Fitting a nanobody to the helices and loop of a DUF2384 domain

This site asks a binder to do two kinds of chemistry at once. Its helices display greasy and aromatic side chains that need covering, while the loop beside them exposes polar groups that need hydrogen-bond partners once water is pushed away. The target is a DUF2384 domain-containing protein from Oxalobacteraceae, possibly just one domain of it, and the binder is a nanobody. The structures and binding effects here are informed guesses from computational modelling, not measurements.

Target sequence: MTSATASKIPLPELESAIETLAIQVFKMVQESGNPAGFDASSWVRHWIHLPLPALGGKTPASYLSSSEGRRFISNVLAMTQSGAYA

Starting nanobody: QVQLVESGGGLVQAGGSLRLSCAASGSIDGIDRMGWYRQAPGKERELVAAIDLYSDSTYYADSVKGRFTISRDNAKNTVYLQMNSLKPEDTAVYYCAAEKFLYSRTYWGQGTQVTVSS

The two are predicted to dock like this:
Amino acid sequence: MTSATASKIPLPELESAIETLAIQVFKMVQESGNPAGFDASSWVRHWIHLPLPALGGKTPASYLSSSEGRRFISNVLAMTQSGAYA
Amino acid sequence: QVQLVESGGGLVQAGGSLRLSCAASGSIDGIDRMGWYRQAPGKERELVAAIDLYSDSTYYADSVKGRFTISRDNAKNTVYLQMNSLKPEDTAVYYCAAEKFLYSRTYWGQGTQVTVSS
């Protein structure tokens, strides 16, 4: 029961996590790219469902149910920016 | 490496139309947005139109809304800019751009000249 249906993140908590990540990614694009027309919320909604090699093929969404997981995913996002111009 | 090749520029009279193409090749996985910038002499490069590949959402600068349309093909490696009702102020070098947000990388084409005569 809990593995499939109960593992779903409640909608308000998911929306809050998306908003936090959207603020973060918008700042990244603002500092290192062109933010005109960029819809950070839509990008995050897409990105959290992508299997990532850095996560062993798991998705960022699979980590968002806990505060530790949300902090971890925020760090994954931040590490991507810090390595972009090496 | 992403390589971008623009085509379709040229000379056209005011009121006319042009269609620009941009073909992407190389490491194209992970491109989040493709778009067109333009740069007129003495001015800074400005974003004209973009399409977000993850949502198909489009963006247009106010100066081109209703006249320009960005689109892409089914393979999603090529984007087009249909430019209608061209004005002399649209004269510029038009650059294709592709962005990978995950790596904070923007790739640029070499540009194609668009000249609109009165």

Numbering runs sequentially along each chain, without an antibody scheme. At the start, the binder's CDR1 hydrogen-bonds to target Trp43 and the loop backbone, CDR2 rests against target Gly37 and His46, and CDR3 covers target Phe38, Trp43 and Thr80. Every edit is to the binder, and each design is built on and compared with the running best.

What does Ser57 to Arg do, at a CDR2 position with no steady target contact? Result: a large predicted gain, and this becomes the running best. Arg57 hydrogen-bonds to the backbone of target Phe38 and lies against target Asp39, while binder Asp52 gains a bond to the Asp39 backbone. Binder Tyr37 loses its bond to target Asn34, but arginine's reach probably more than compensates by securing the loop.

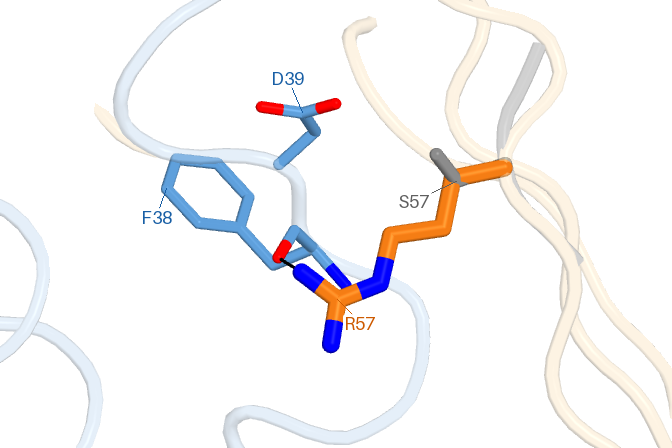
Ser57 to Arg near target Phe38 and Asp39, with the old side chain gray, the new one orange and target residues blue. The close-ups each come from a single predicted structure, whose polar contacts are dashed; the description keeps to bonds found in a majority of the models.

What about Leu53 to Gly with Leu102 to Tyr? Leu53 has no lasting contact, while Leu102, in CDR3, rests on target Trp43 and Thr80. Result: computed binding goes down sharply. No reliable pose emerges, so a floppier CDR2 and a bulkier CDR3 are both suspects.

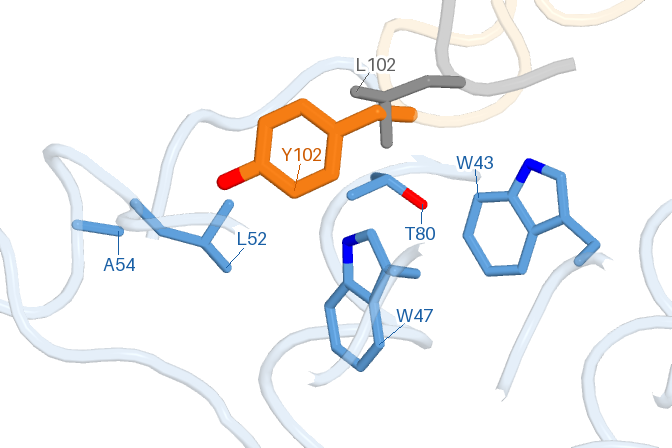
Leu102 to Tyr, with target Trp43, Trp47 and Thr80.

How does Leu102 to Tyr fare alongside Asp32 to Ser, in CDR1? Both original residues touch target Trp43. Result: a large predicted loss. The binder cannot be placed with confidence, and the serine's share of the loss is unknown.

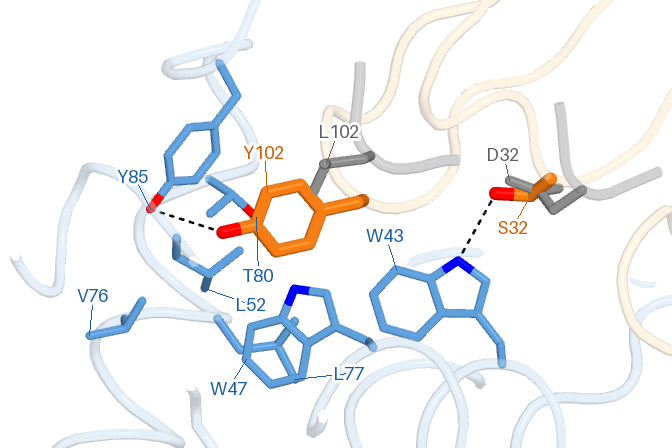
Leu102 to Tyr and Asp32 to Ser, with target Trp43, Leu77 and Thr80.

What does Leu102 to Tyr do alone, replacing the leucine against target Trp43 and Thr80? Result: it is expected to reduce affinity greatly, with no dependable pose. Tyrosine is therefore enough to account for both preceding losses. Its long, hydroxyl-tipped ring probably fits this largely greasy spot poorly.

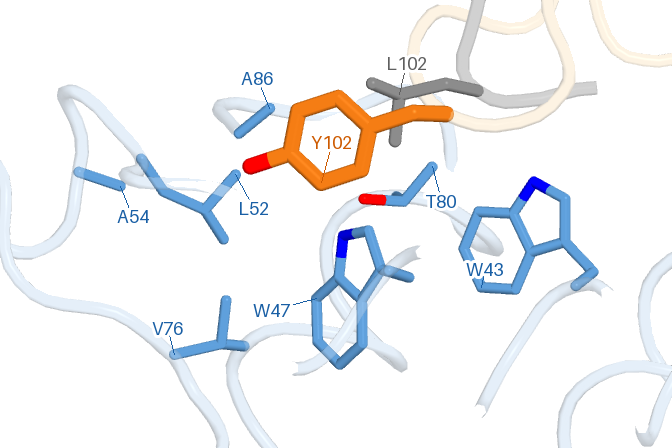
Leu102 to Tyr, with target Trp43, Trp47, Val76 and Thr80.

And Tyr54 to Gln together with Leu102 to Tyr? Tyr54, in CDR2, lies across target Ser42, Trp43 and His46, and Leu102 shares that tryptophan. Result: computed binding falls steeply. The pose is uncertain, and since Tyr102 does this unaided, we learn little about glutamine.

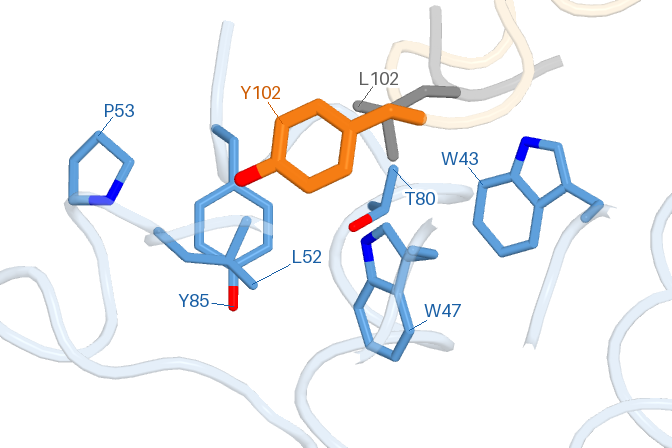
Leu102 to Tyr, with target Trp43, Trp47 and Tyr85.

What happens with Arg33 to Leu and Ser104 to Leu? Arg33, in CDR1, hydrogen-bonds to the backbone of target Asn34 and Ala36, and Ser104, in CDR3, bonds to target Gln81. Result: a large predicted loss, without a trustworthy pose. Leucine's side chain can make none of these bonds, so either edit could be responsible.

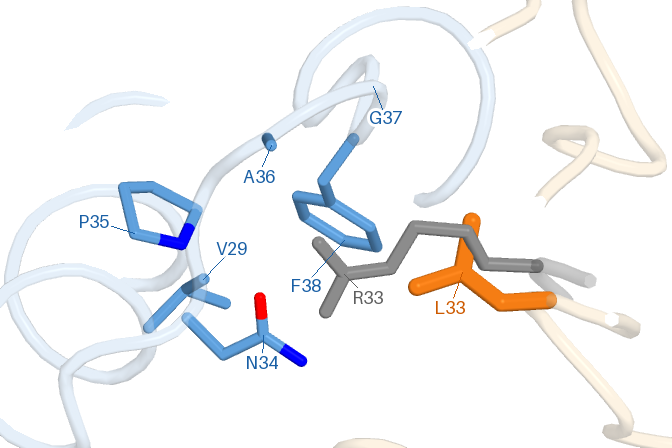
Arg33 to Leu, with target Asn34, Ala36, Gly37 and Phe38.

Asp52 touches target Asp39 and hydrogen-bonds to its backbone, so what comes of Asp52 to Tyr? Result: computed binding goes down. The pose shifts, Tyr52 bonds to the backbone of target Ala36 and Phe38, and binder Arg33 loses its packing against target Gly37 and Phe38. The ring seems to find new partners at the expense of an arrangement that suited the short aspartate.

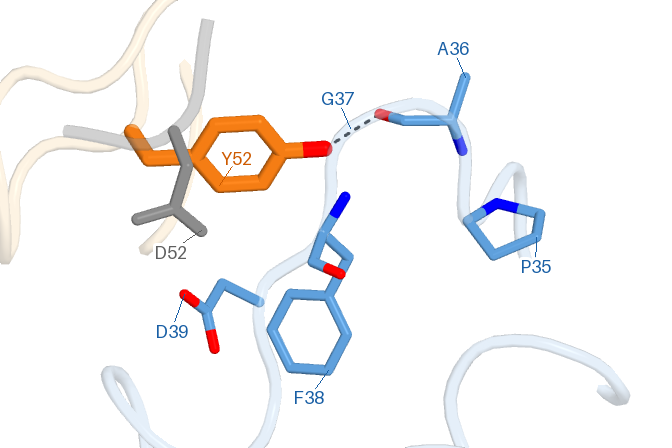
Asp52 to Tyr beside the target loop from Pro35 to Asp39.

What if Tyr54 to Phe and Ser104 to Gly each remove a hydroxyl? The tyrosine covers target Ser42, Trp43 and His46, and the serine bonds to target Gln81. Result: the pair is expected to reduce affinity. Phe54 keeps the same neighbours, whereas Gly104 loses touch with the target. That points toward the missing serine bond, though neither edit is isolated.

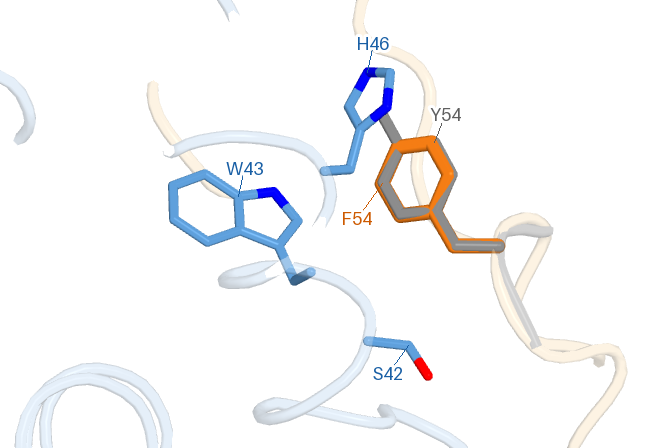
Tyr54 to Phe, with target Ser42, Trp43 and His46.

How about Asp32 to Tyr and Asp52 to Leu, replacing the acids that meet target Trp43 and Asp39, respectively? Result: computed binding drops heavily. No convincing pose is found. Added bulk and the loss of hydrogen-bond acceptors are plausible causes at either position.

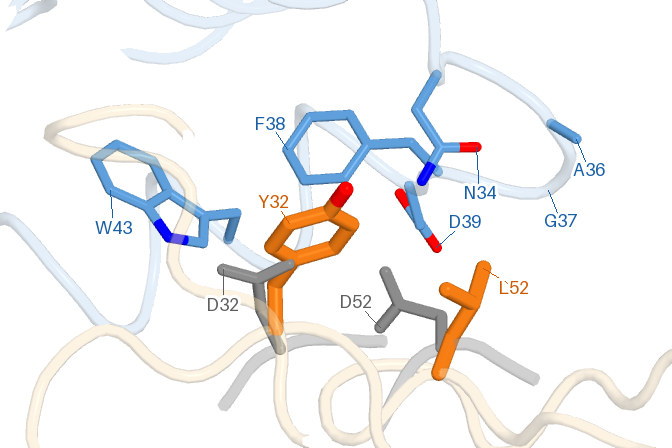
Asp32 to Tyr and Asp52 to Leu, with target Phe38, Asp39 and Trp43.

What follows from Tyr59 to Val with Phe101 to Leu? Tyr59, in CDR2, touches target Ala36, while Phe101, in CDR3, nestles among target Val25, Met28, Val29, Phe38, Trp43 and Gln81. Result: a large predicted loss. Val59 still reaches the loop, Leu101 retains only target Val29 and Phe38, and binder Ser104 loses its bond to Gln81. The contacts alone cannot say which edit matters more.

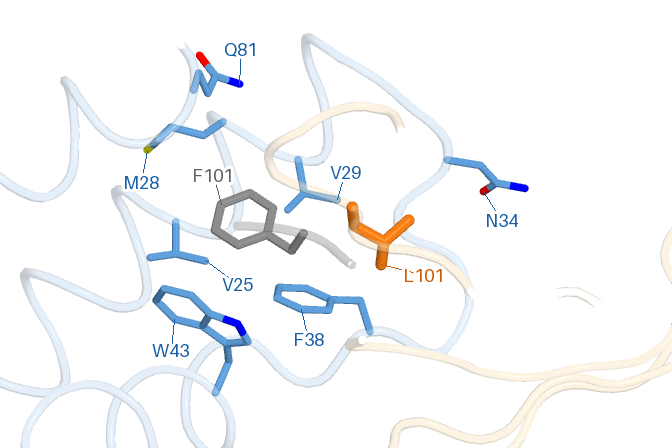
Phe101 to Leu, with target Val25, Met28, Val29, Phe38 and Trp43.

Both arginines along the target loop hydrogen-bond to its backbone, so what do Arg33 to Lys and Arg57 to Met do? Result: they are expected to reduce affinity. Lys33 preserves the bonds to target Asn34 and Ala36. Met57 lies along target Gly37, Phe38 and Asp39 but cannot replace the bond to Phe38, making it the likelier cause.

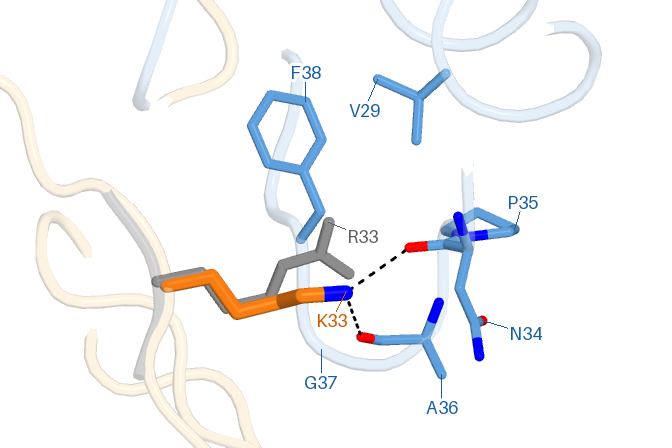
Arg33 to Lys, with target Asn34, Ala36, Gly37 and Phe38.

What about Tyr59 to Ser, where the ring touches only target Ala36? Result: computed binding goes down a long way. Ser59 makes no steady contact, but that small change hardly explains so large an effect. The ring may also support the binder's own surface, which would fit the earlier loss with Val59.

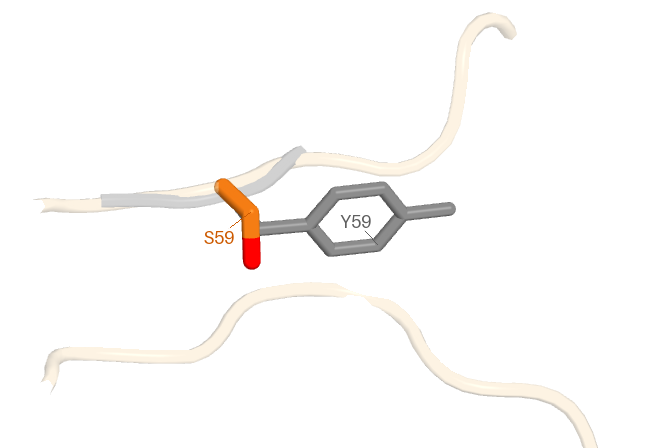
Tyr59 to Ser, with no target residue near enough to be drawn.

How do Asp52 to Asn and Phe101 to Pro play out? The aspartate bonds to the backbone of target Asp39, and the phenylalanine sits in the hydrophobic patch around target Val29 and Phe38. Result: a predicted loss. Asn52 keeps its bond and adds one to target Gly37, while Pro101 covers less of the patch. Binder Arg57 trades its Phe38 backbone bond for a salt bridge with Asp39, perhaps a poor exchange.

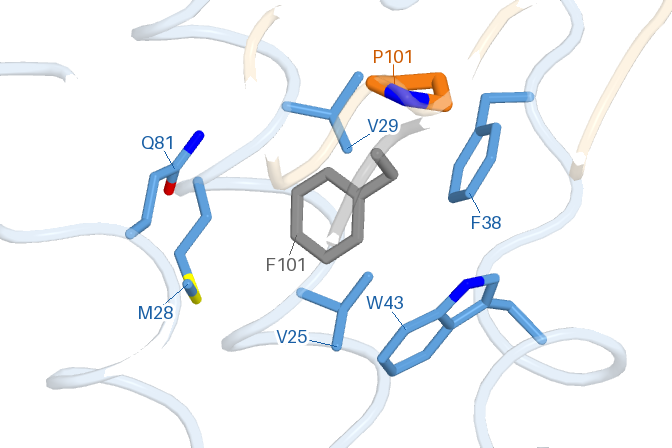
Phe101 to Pro, with target Met28, Val29, Phe38 and Trp43.

What does Asp32 to Lys do, reversing the charge next to target Trp43? Result: it is expected to reduce affinity severely, and no pose is well supported. Aspartate can accept a hydrogen bond from the tryptophan's ring NH, as it does in the starting design. Lysine cannot, and it also places a positive charge beside binder Arg33.

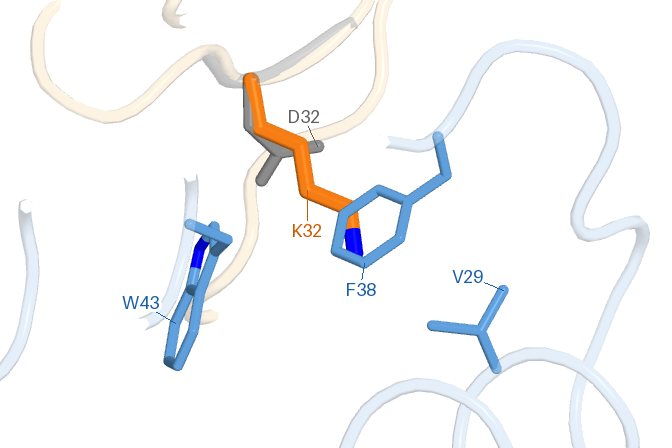
Asp32 to Lys, with target Val29, Phe38 and Trp43.

And Ser104 to Ile, at the residue that hydrogen-bonds to target Gln81? Result: a large predicted loss, with the binder's placement left in doubt. Together with the leucine and glycine designs, this suggests a position that needs a hydrogen-bonding side chain and has little room for bulk.

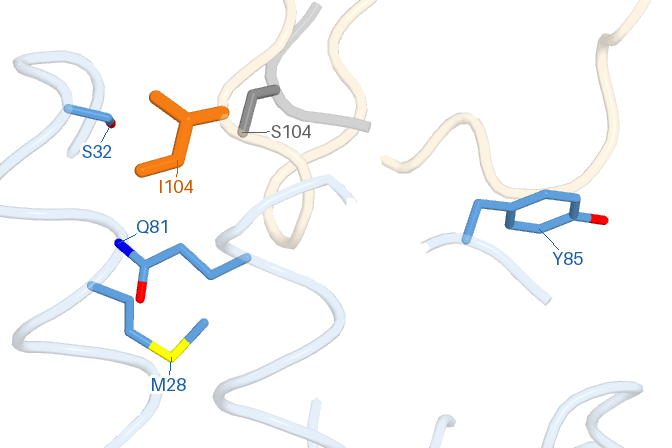
Ser104 to Ile, with target Met28, Ser32, Gln81 and Tyr85.

What happens when Phe101 to Pro is paired with Arg105 to Lys? Phe101 fills the hydrophobic patch, while Arg105, also in CDR3, has no regular target partner. Result: computed binding is about unchanged, and the running best stays. Pro101 holds target Val29 and Phe38, Lys105 remains unengaged, and binder Asp32 gains a bond to target Trp43. The large ring appears dispensable, casting suspicion on Asn52 and Val59 in the earlier pairs.

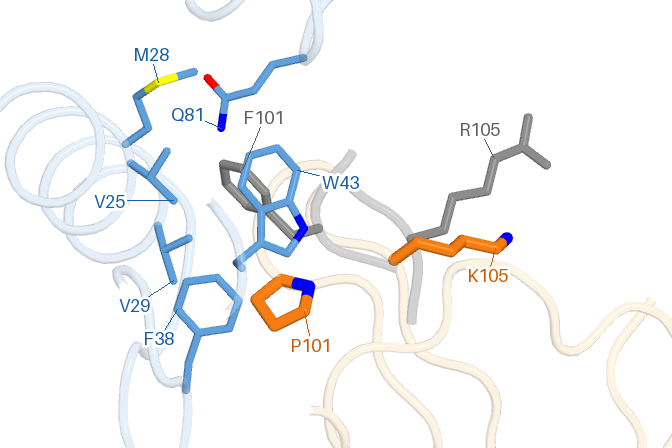
Phe101 to Pro and Arg105 to Lys, with target Val29, Phe38 and Trp43.

What about Leu102 to Phe, against target Trp43 and Thr80? Result: computed binding goes down. Phe102 keeps both neighbours and reaches target Trp47, yet the extra contact does not pay off. Leucine's shape probably fits better than a ring, with tyrosine's hydroxyl adding a further penalty.

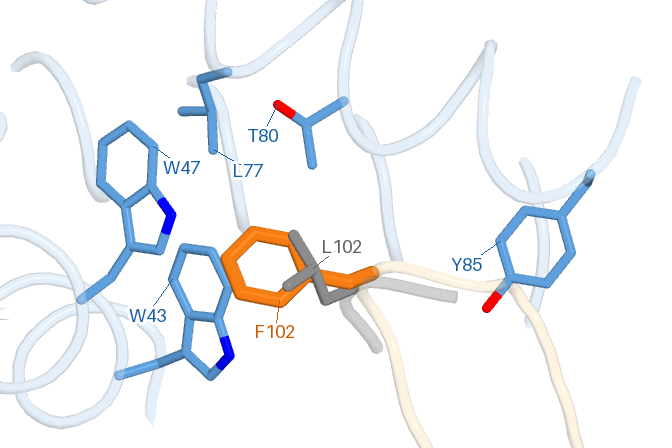
Leu102 to Phe, with target Trp43, Trp47 and Thr80.

What do Phe101 to Val and Tyr103 to Phe do together? Phe101 spans the patch from target Val25 to Trp43, and Tyr103, further along CDR3, has no steady contact. Result: the pair is expected to enhance affinity and becomes the running best. Val101 retains target Val29 and Phe38, while Phe103 settles against target Thr80 and Gln81. Binder Leu102 leaves Thr80, gaining target Met28 and a backbone bond to Gln81, and binder Tyr54 bonds to target His46. CDR3 seems to reseat itself, though neither edit can take sole credit.

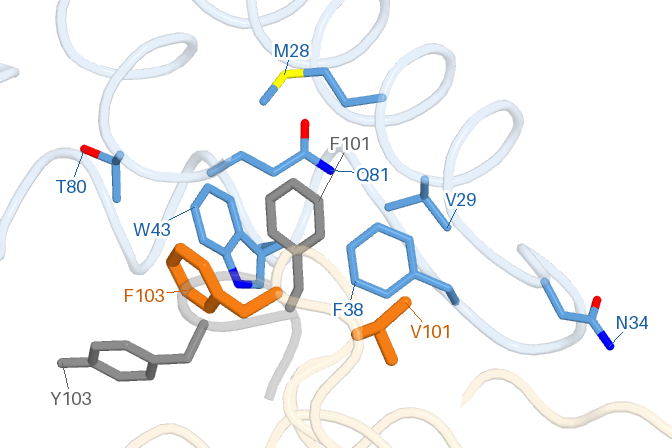
Phe101 to Val and Tyr103 to Phe, with target Val29, Phe38, Thr80 and Gln81.

The best design overall carries Ser57 to Arg, Phe101 to Val and Tyr103 to Phe. It shows a large predicted gain over the start, with moderate confidence in the modelled interface.

Final nanobody: QVQLVESGGGLVQAGGSLRLSCAASGSIDGIDRMGWYRQAPGKERELVAAIDLYSDRTYYADSVKGRFTISRDNAKNTVYLQMNSLKPEDTAVYYCAAEKVLFSRTYWGQGTQVTVSS

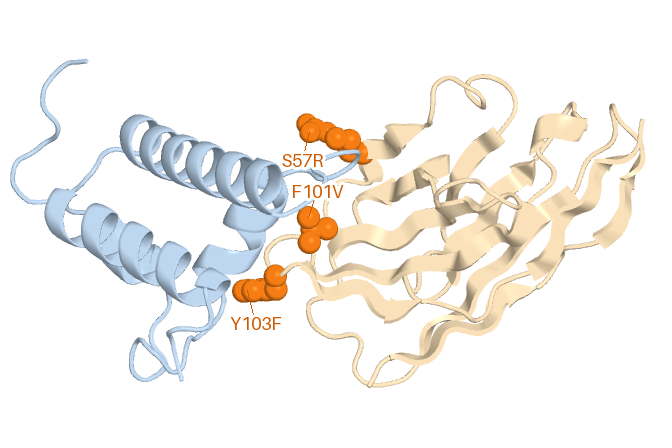
The final complex, with the target pale blue, the binder pale orange and the changed side chains as orange spheres.

Along the target's loop, the predictions favor polar side chains that reach the backbone: binder Arg33 for Asn34 and Ala36, Arg57 for Phe38, and a short Asp52 for Asp39. They also favor keeping binder Tyr59 beside target Ala36, Asp32 as an acceptor for target Trp43, and Tyr54 against target His46.

On the helices, they favor well-fitted hydrophobic residues: binder Val101 on target Val29 and nearby Phe38, paired with Phe103 on target Thr80 and Gln81, and Leu102 against target Met28 and Trp43. Binder position 104 suits a small, polar serine, which in the final model bonds to the backbone of target Ser32. The changes the predictions disfavor are aromatic rings at binder position 102, tyrosine at 52, lysine at 32, a small side chain at 59 and greasy bulk at 104.